Client: A tryptophan on a strand of Arabidopsis chloroplastic CutA stands out in this site, among many acidic side chains. How should an antibody Fv meet that surface?

Target: MEESSKTVPSIVVYVTVPNREAGKKLANSIVQEKLAACVNIVPGIESVYEWEGKVQSDSEELLIIKTRQSLLEPLTEHVNANHEYDVPEVIALPITGGSDKYLEWLKNSTRN

Starting Fv: VH: QVQLVQSGAEVKKPGASVKVSCKASGYSFTHYSIHWVRQAPGQGLEWMGRISIRHGTAKYAPRLQDRVTMTRDTSTSTVYMELSSLRSEDTAVYYCARLTVFGDFYWGQGTTVTVSS VL: DVVMTQSPLSLPVTLGQPASISCKSSQSLVARSGATYLNWFQQRPGQSPRRLIYEASSRDSGVPDRFSGSGSGTDFTLKISRVEAEDVGVYYCMQRLQGLLTFGQGTRLEIK

The predicted pose of the binder on its target:
């Protein structure tokens, strides 16, 4: 059976984590549940923000999550439930294009 | 390194209140919740509740919600748990704990509270 | 209002033999994401609890492969394929559905 070469609306989701162990556990679980096709783990980021009138900085890691737009809600719920932060960062950006083979793989690697 | 240092042991009479402190260090205090878990002598673990550091709001175990209050002081990186109307069955070691990914914890050293007349 | 019931509460085991601990919940621990919110902890004498298993079957870092978790829905099992002297302690299951945590009563494992 030949599957269509068409793609689905897709997104990149950014989630920050405090360390590699947290990032690996979340990434593995996200892919295992087919909530995303791929999660990149980017080490060595610095997060700069203001809290109570003071600028603060944290060393973190970044998860770059590639998935269908339709999976944003269950993915966000999964991250919120399993992340160690009280309010984890979960933000999405649309994928406006890309290689056809990759976007088709993204569709086929994620659940409907 | 993550550290949670709790206040010292307390001896209380029935009907009194106790307030246990938990000072956090070694991590971004405002990003996390702090949980409280107690363990009576020879008994299992009982979750008491958690407090959101950023928002200052708490969620309590239904069994204890009428007697427990959790607060935080972001200026000293300290969380407090107060249990009122103490009974002998409240004798326990009280732990503060910081949540980690998928529901693990970094634990404080524990605070023994003894309720006796 | 989730009730967690462990059995047995006391488990004497001969060194080198297998051990099995049951945990049952009063309601399903499966989240909308498909993940199962069931953890297993070990508390050795005089120590803080240590997570062994998360998501019912995922072994935590540094946990020996003789430990395994299984089950889904409401029925869960922790198995130790060959009990060693260092395994003495109390074992707890814990549910974390909807941000309320409940521990089982604990199973005390001893070498007979």

Consultant: The heavy-chain loops reach that tryptophan, target W51, and the stretch around target E84, while the light-chain loops lie along the helices. Numbering is sequential within each chain. Every structure and shift in binding here comes from computation, not measurement.

Client: The first step is heavy-chain T100→G in CDR-H3, where threonine only grazes target E84. What happens?

Consultant: Predicted affinity is higher, so this becomes the baseline, the best design so far. Glycine also just grazes E84, and heavy-chain Y32 loses its hydrogen bond to that residue. The contacts don't explain the gain; perhaps glycine lets the loop settle more easily.

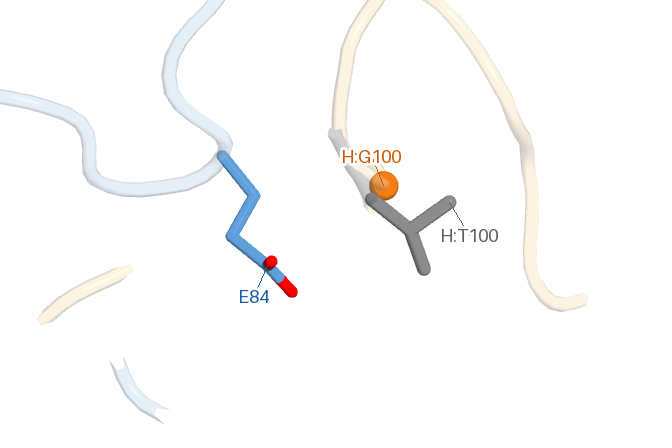
Heavy-chain T100→G beside target E84, with the old side chain gray, the new orange and the target blue. Dashes in these pictures mark polar contacts in a single prediction; the text follows the consensus of the predictions, so the two can differ.

Client: What about heavy-chain F102→N with light-chain S58→Y? The phenylalanine rests against target K25, L26, S29 and N82; the serine hardly reaches target Q32.

Consultant: Predicted affinity is far lower, and the baseline stands. Asparagine hydrogen-bonds to target S29 and the K25 backbone but stops packing against K25 and L26. Tyrosine bonds to target E33 and the Q32 backbone. Lost nonpolar packing probably outweighs these polar gains, though either substitution could contribute.

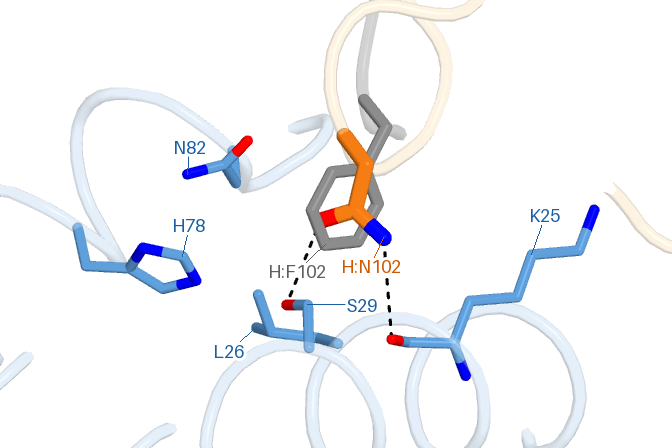
Heavy-chain F102→N among target K25, L26, S29, H78 and N82.

Client: Next come heavy-chain H31→R and L99→R. Histidine hydrogen-bonds to target Y49 and D58 and lies against Y49 and Y85; leucine skims target H83 and E84.

Consultant: The pair gives higher predicted affinity and joins the baseline. Heavy-chain R31 keeps the tyrosine packing and forms salt bridges with target D58 and E60. Heavy-chain R99 leans on target E84 and hydrogen-bonds to the backbone of N80, A81 and H83. Arginine plausibly suits both carboxylates and backbone carbonyls, but the credit can't be divided.

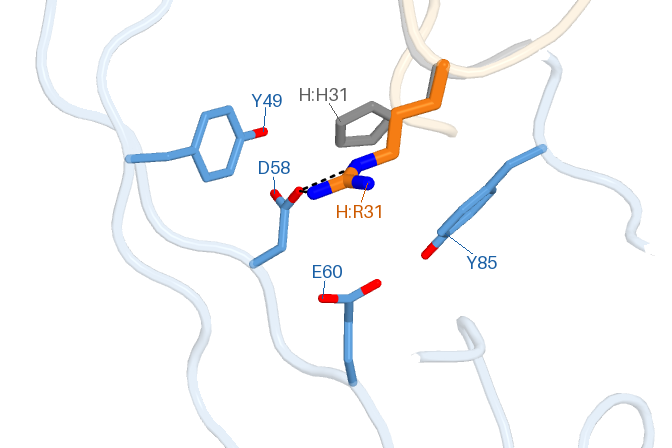
Heavy-chain H31→R with target Y49, D58, E60 and Y85.

Client: Heavy-chain T30 sits against target W51. How does T30→F fare?

Consultant: Predicted affinity is about the same, so threonine stays. The ring reaches target Y49 as well as W51, but extra aromatic contact seems to add little here.

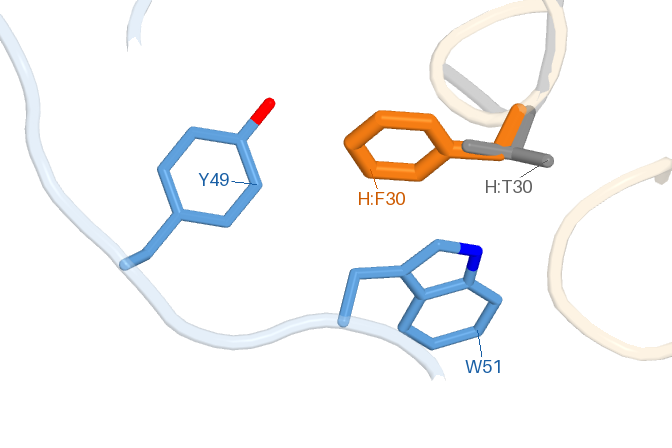
Heavy-chain T30→F near target Y49 and W51.

Client: And heavy-chain F102→W with light-chain A35→I? The phenylalanine covers the patch around target L26, and the alanine touches target E33.

Consultant: They leave predicted affinity essentially unchanged, and neither is kept. Tryptophan holds the same partners as phenylalanine, while isoleucine adds target H78. The patch apparently accepts a larger ring without rewarding it.

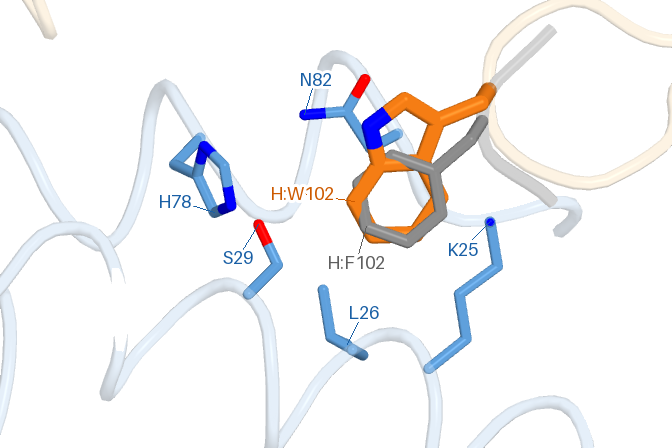
Heavy-chain F102→W among target K25, L26, S29, H78 and N82.

Client: Take heavy-chain F102→M, on that same patch, with light-chain R32→A. That arginine forms salt bridges with target E73 and E77.

Consultant: Predicted affinity is slightly higher, and both enter the baseline. Methionine preserves the packing and the backbone hydrogen bond to target N82, which light-chain Y37 now also engages. Alanine gives up the salt bridges. A flexible nonpolar chain may fit the patch better, although this step alone can't separate the substitutions.

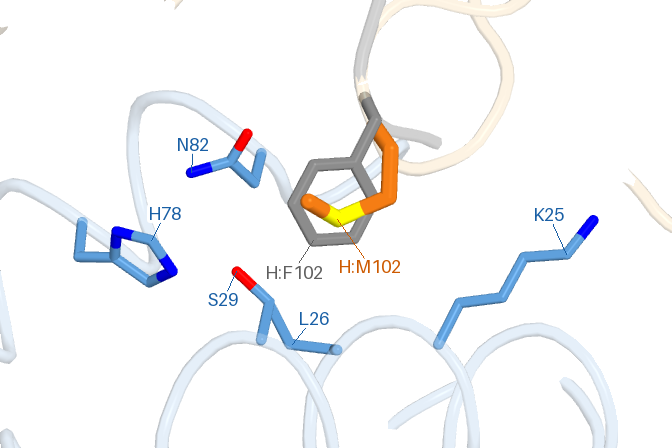
Heavy-chain F102→M against target K25, L26, S29, H78 and N82.

Client: Light-chain A32 scarcely meets target E77 and R111. What does the reversal, A32→R, do alone?

Consultant: There is no appreciable change in predicted affinity, so alanine remains. The salt bridges to target E73 and E77 return; perhaps they only repay the cost of taking those charges out of water.

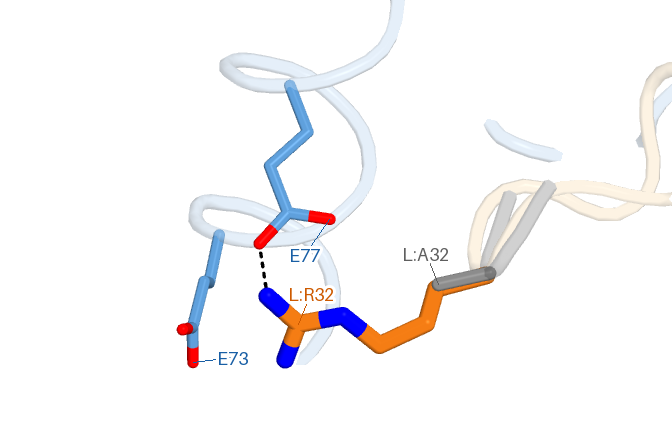
Light-chain A32→R facing target E73 and E77.

Client: And the other reversal, heavy-chain M102→F, where methionine contacts target K25, L26, S29 and N82?

Consultant: That makes predicted affinity slightly lower, and methionine stays. Phenylalanine touches the same residues, but neighboring heavy-chain V101 loses its packing against target A22 and K25. The rigid ring may fit the loop less comfortably.

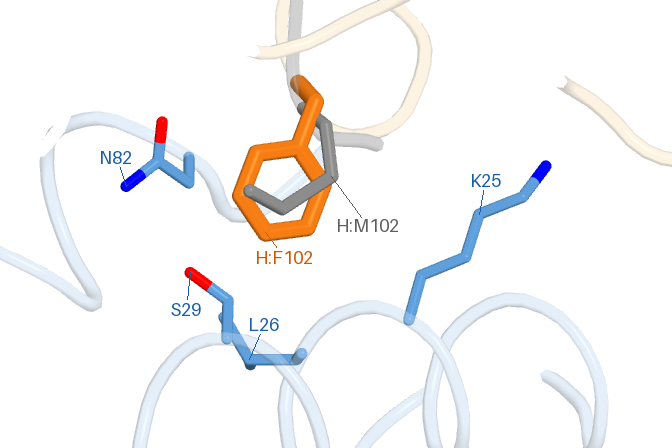
Heavy-chain M102→F beside target K25, L26, S29 and N82.

Client: Now consider heavy-chain S33→H with light-chain R96→Q. Serine brushes target D86; arginine hydrogen-bonds to target N82 and the A81 backbone.

Consultant: Predicted affinity comes out lower, so both are dropped. Histidine packs against D86 and hydrogen-bonds to it, while glutamine keeps the N82 bond but loses the one to A81. The shorter reach of glutamine could be responsible, as could crowding by histidine.

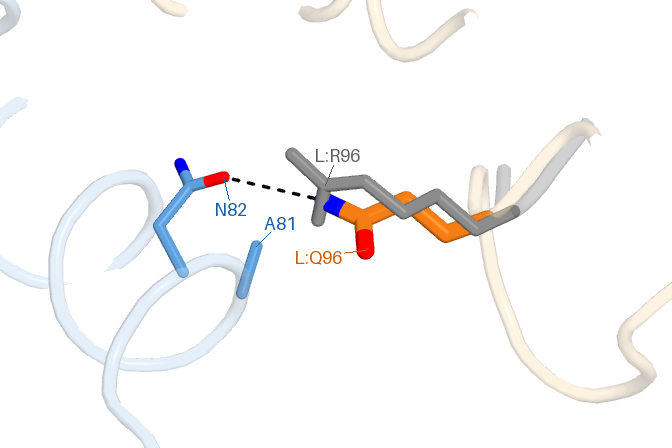
Light-chain R96→Q with target A81 and N82.

Client: What of heavy-chain T30→P and H55→L? Threonine rests on target W51, and histidine lies at the fringe of target D86 and V87.

Consultant: Predicted affinity holds roughly level, as does the baseline. Proline still meets W51, and leucine makes no lasting target contact. Neither original polar group appears essential.

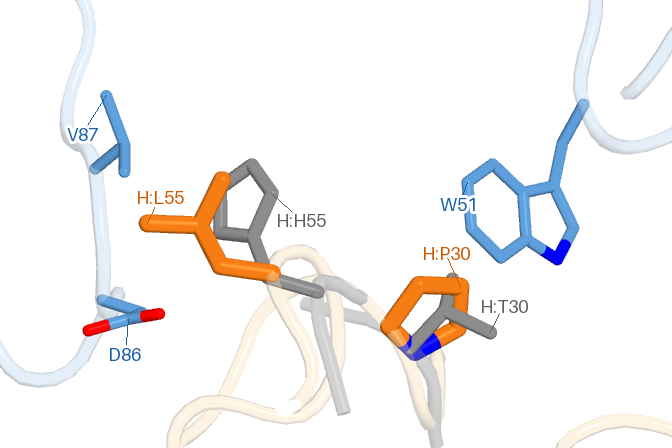
Heavy-chain T30→P and H55→L near target W51, D86 and V87.

Client: How about heavy-chain R31→W with light-chain S58→T? Arginine pairs with target D58 and E60 and lies against Y49 and Y85; serine grazes target Q32.

Consultant: Little changes in predicted affinity, and neither is adopted. Tryptophan loses the salt bridges but keeps the tyrosine packing and hydrogen-bonds to Y49 and D58. Threonine remains marginal. A large hydrogen-bond donor may therefore serve at heavy-chain 31 even without a charge.

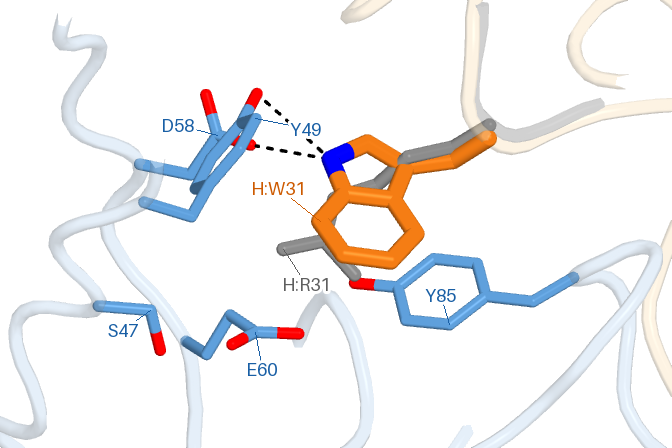
Heavy-chain R31→W among target S47, Y49, D58, E60 and Y85.

Client: Suppose heavy-chain V101→S accompanies M102→F. Valine touches target A22 and K25, next to methionine's patch around target L26.

Consultant: The result is similar predicted affinity, with no change of baseline. Serine makes only glancing contacts, phenylalanine covers the patch, and heavy-chain R99 gains hydrogen bonds to the backbone of target E84 and Y85. Those might offset phenylalanine's small cost.

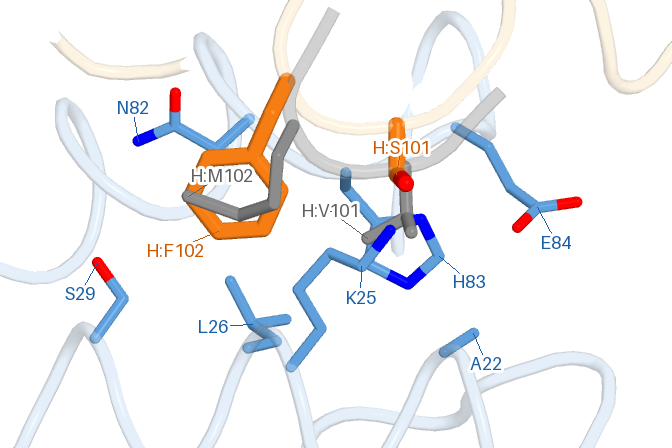
Heavy-chain V101→S and M102→F with target A22, K25, L26, S29 and N82 through E84.

Client: And heavy-chain R99→K with M102→F on that patch? In the baseline, arginine bonds to the backbone of target N80 and H83 and leans on E84.

Consultant: Here predicted affinity is lower, and the pair is set aside. Lysine retains the H83 and E84 contacts but misses N80; phenylalanine keeps its usual partners. Since phenylalanine alone costs only a little, lysine probably adds to the loss, suggesting that arginine's branched hydrogen-bonding tip matters beyond its charge.

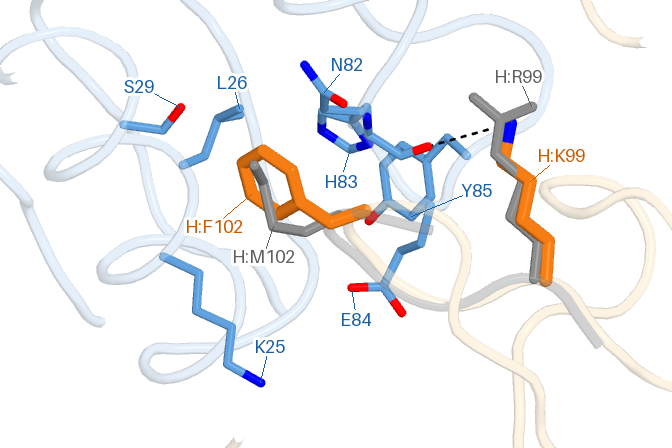
Heavy-chain R99→K and M102→F with target K25, L26, S29 and N82 through Y85.

Client: What follows from heavy-chain V101→P, given valine's contact with target A22 and K25?

Consultant: Predicted affinity hardly moves, so valine stays. Proline keeps A22 and trades K25 for target E84, apparently an even exchange.

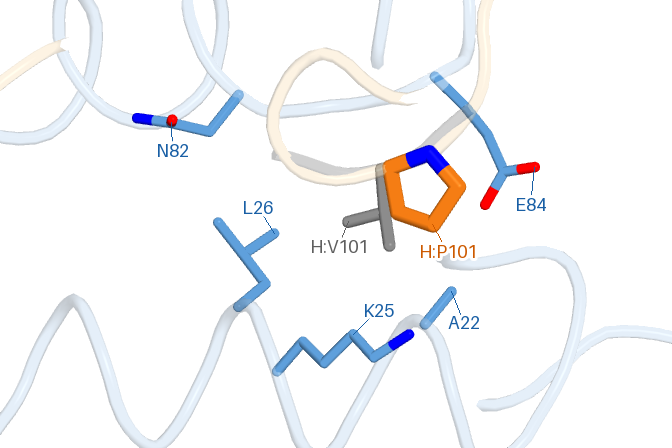
Heavy-chain V101→P near target A22, K25, L26, N82 and E84.

Client: Which design is best overall?

Consultant: The one carrying heavy-chain H31→R, L99→R, T100→G and F102→M with light-chain R32→A. Its predicted affinity is far higher than the starting design's, and its interface is modelled with confidence.

Final Fv: VH: QVQLVQSGAEVKKPGASVKVSCKASGYSFTRYSIHWVRQAPGQGLEWMGRISIRHGTAKYAPRLQDRVTMTRDTSTSTVYMELSSLRSEDTAVYYCARRGVMGDFYWGQGTTVTVSS VL: DVVMTQSPLSLPVTLGQPASISCKSSQSLVAASGATYLNWFQQRPGQSPRRLIYEASSRDSGVPDRFSGSGSGTDFTLKISRVEAEDVGVYYCMQRLQGLLTFGQGTRLEIK

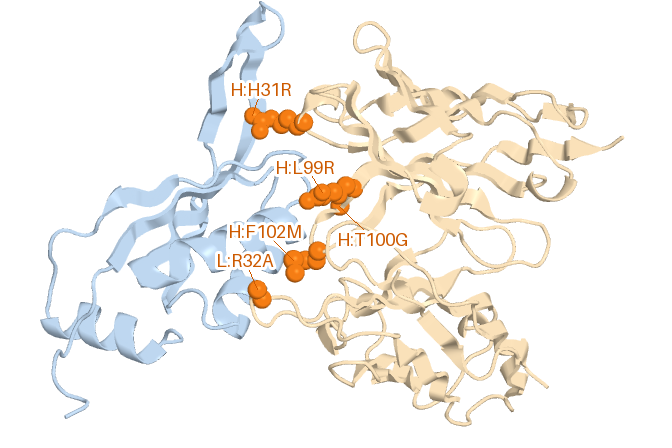
The final complex, with the target pale blue, the binder pale orange and side chains that differ from the start as orange spheres.

Client: So what does this target want from a binder?

Consultant: The predictions favor arginine at heavy-chain 99, bonding to the target backbone at N80 and H83, with glycine beside it at 100. They favor a large hydrogen-bond donor at heavy-chain 31, arginine or tryptophan, against target Y49, D58 and Y85. Heavy-chain 102 does best with a nonpolar side chain over target K25 and L26, methionine slightly ahead of phenylalanine.

Judging from paired substitutions, avoid a small polar residue at heavy-chain 102, lysine at heavy-chain 99, and glutamine at light-chain 96 together with histidine at heavy-chain 33. Heavy-chain 30 and 101 and light-chain 32 look tolerant, and added contacts there bring no clear predicted gain.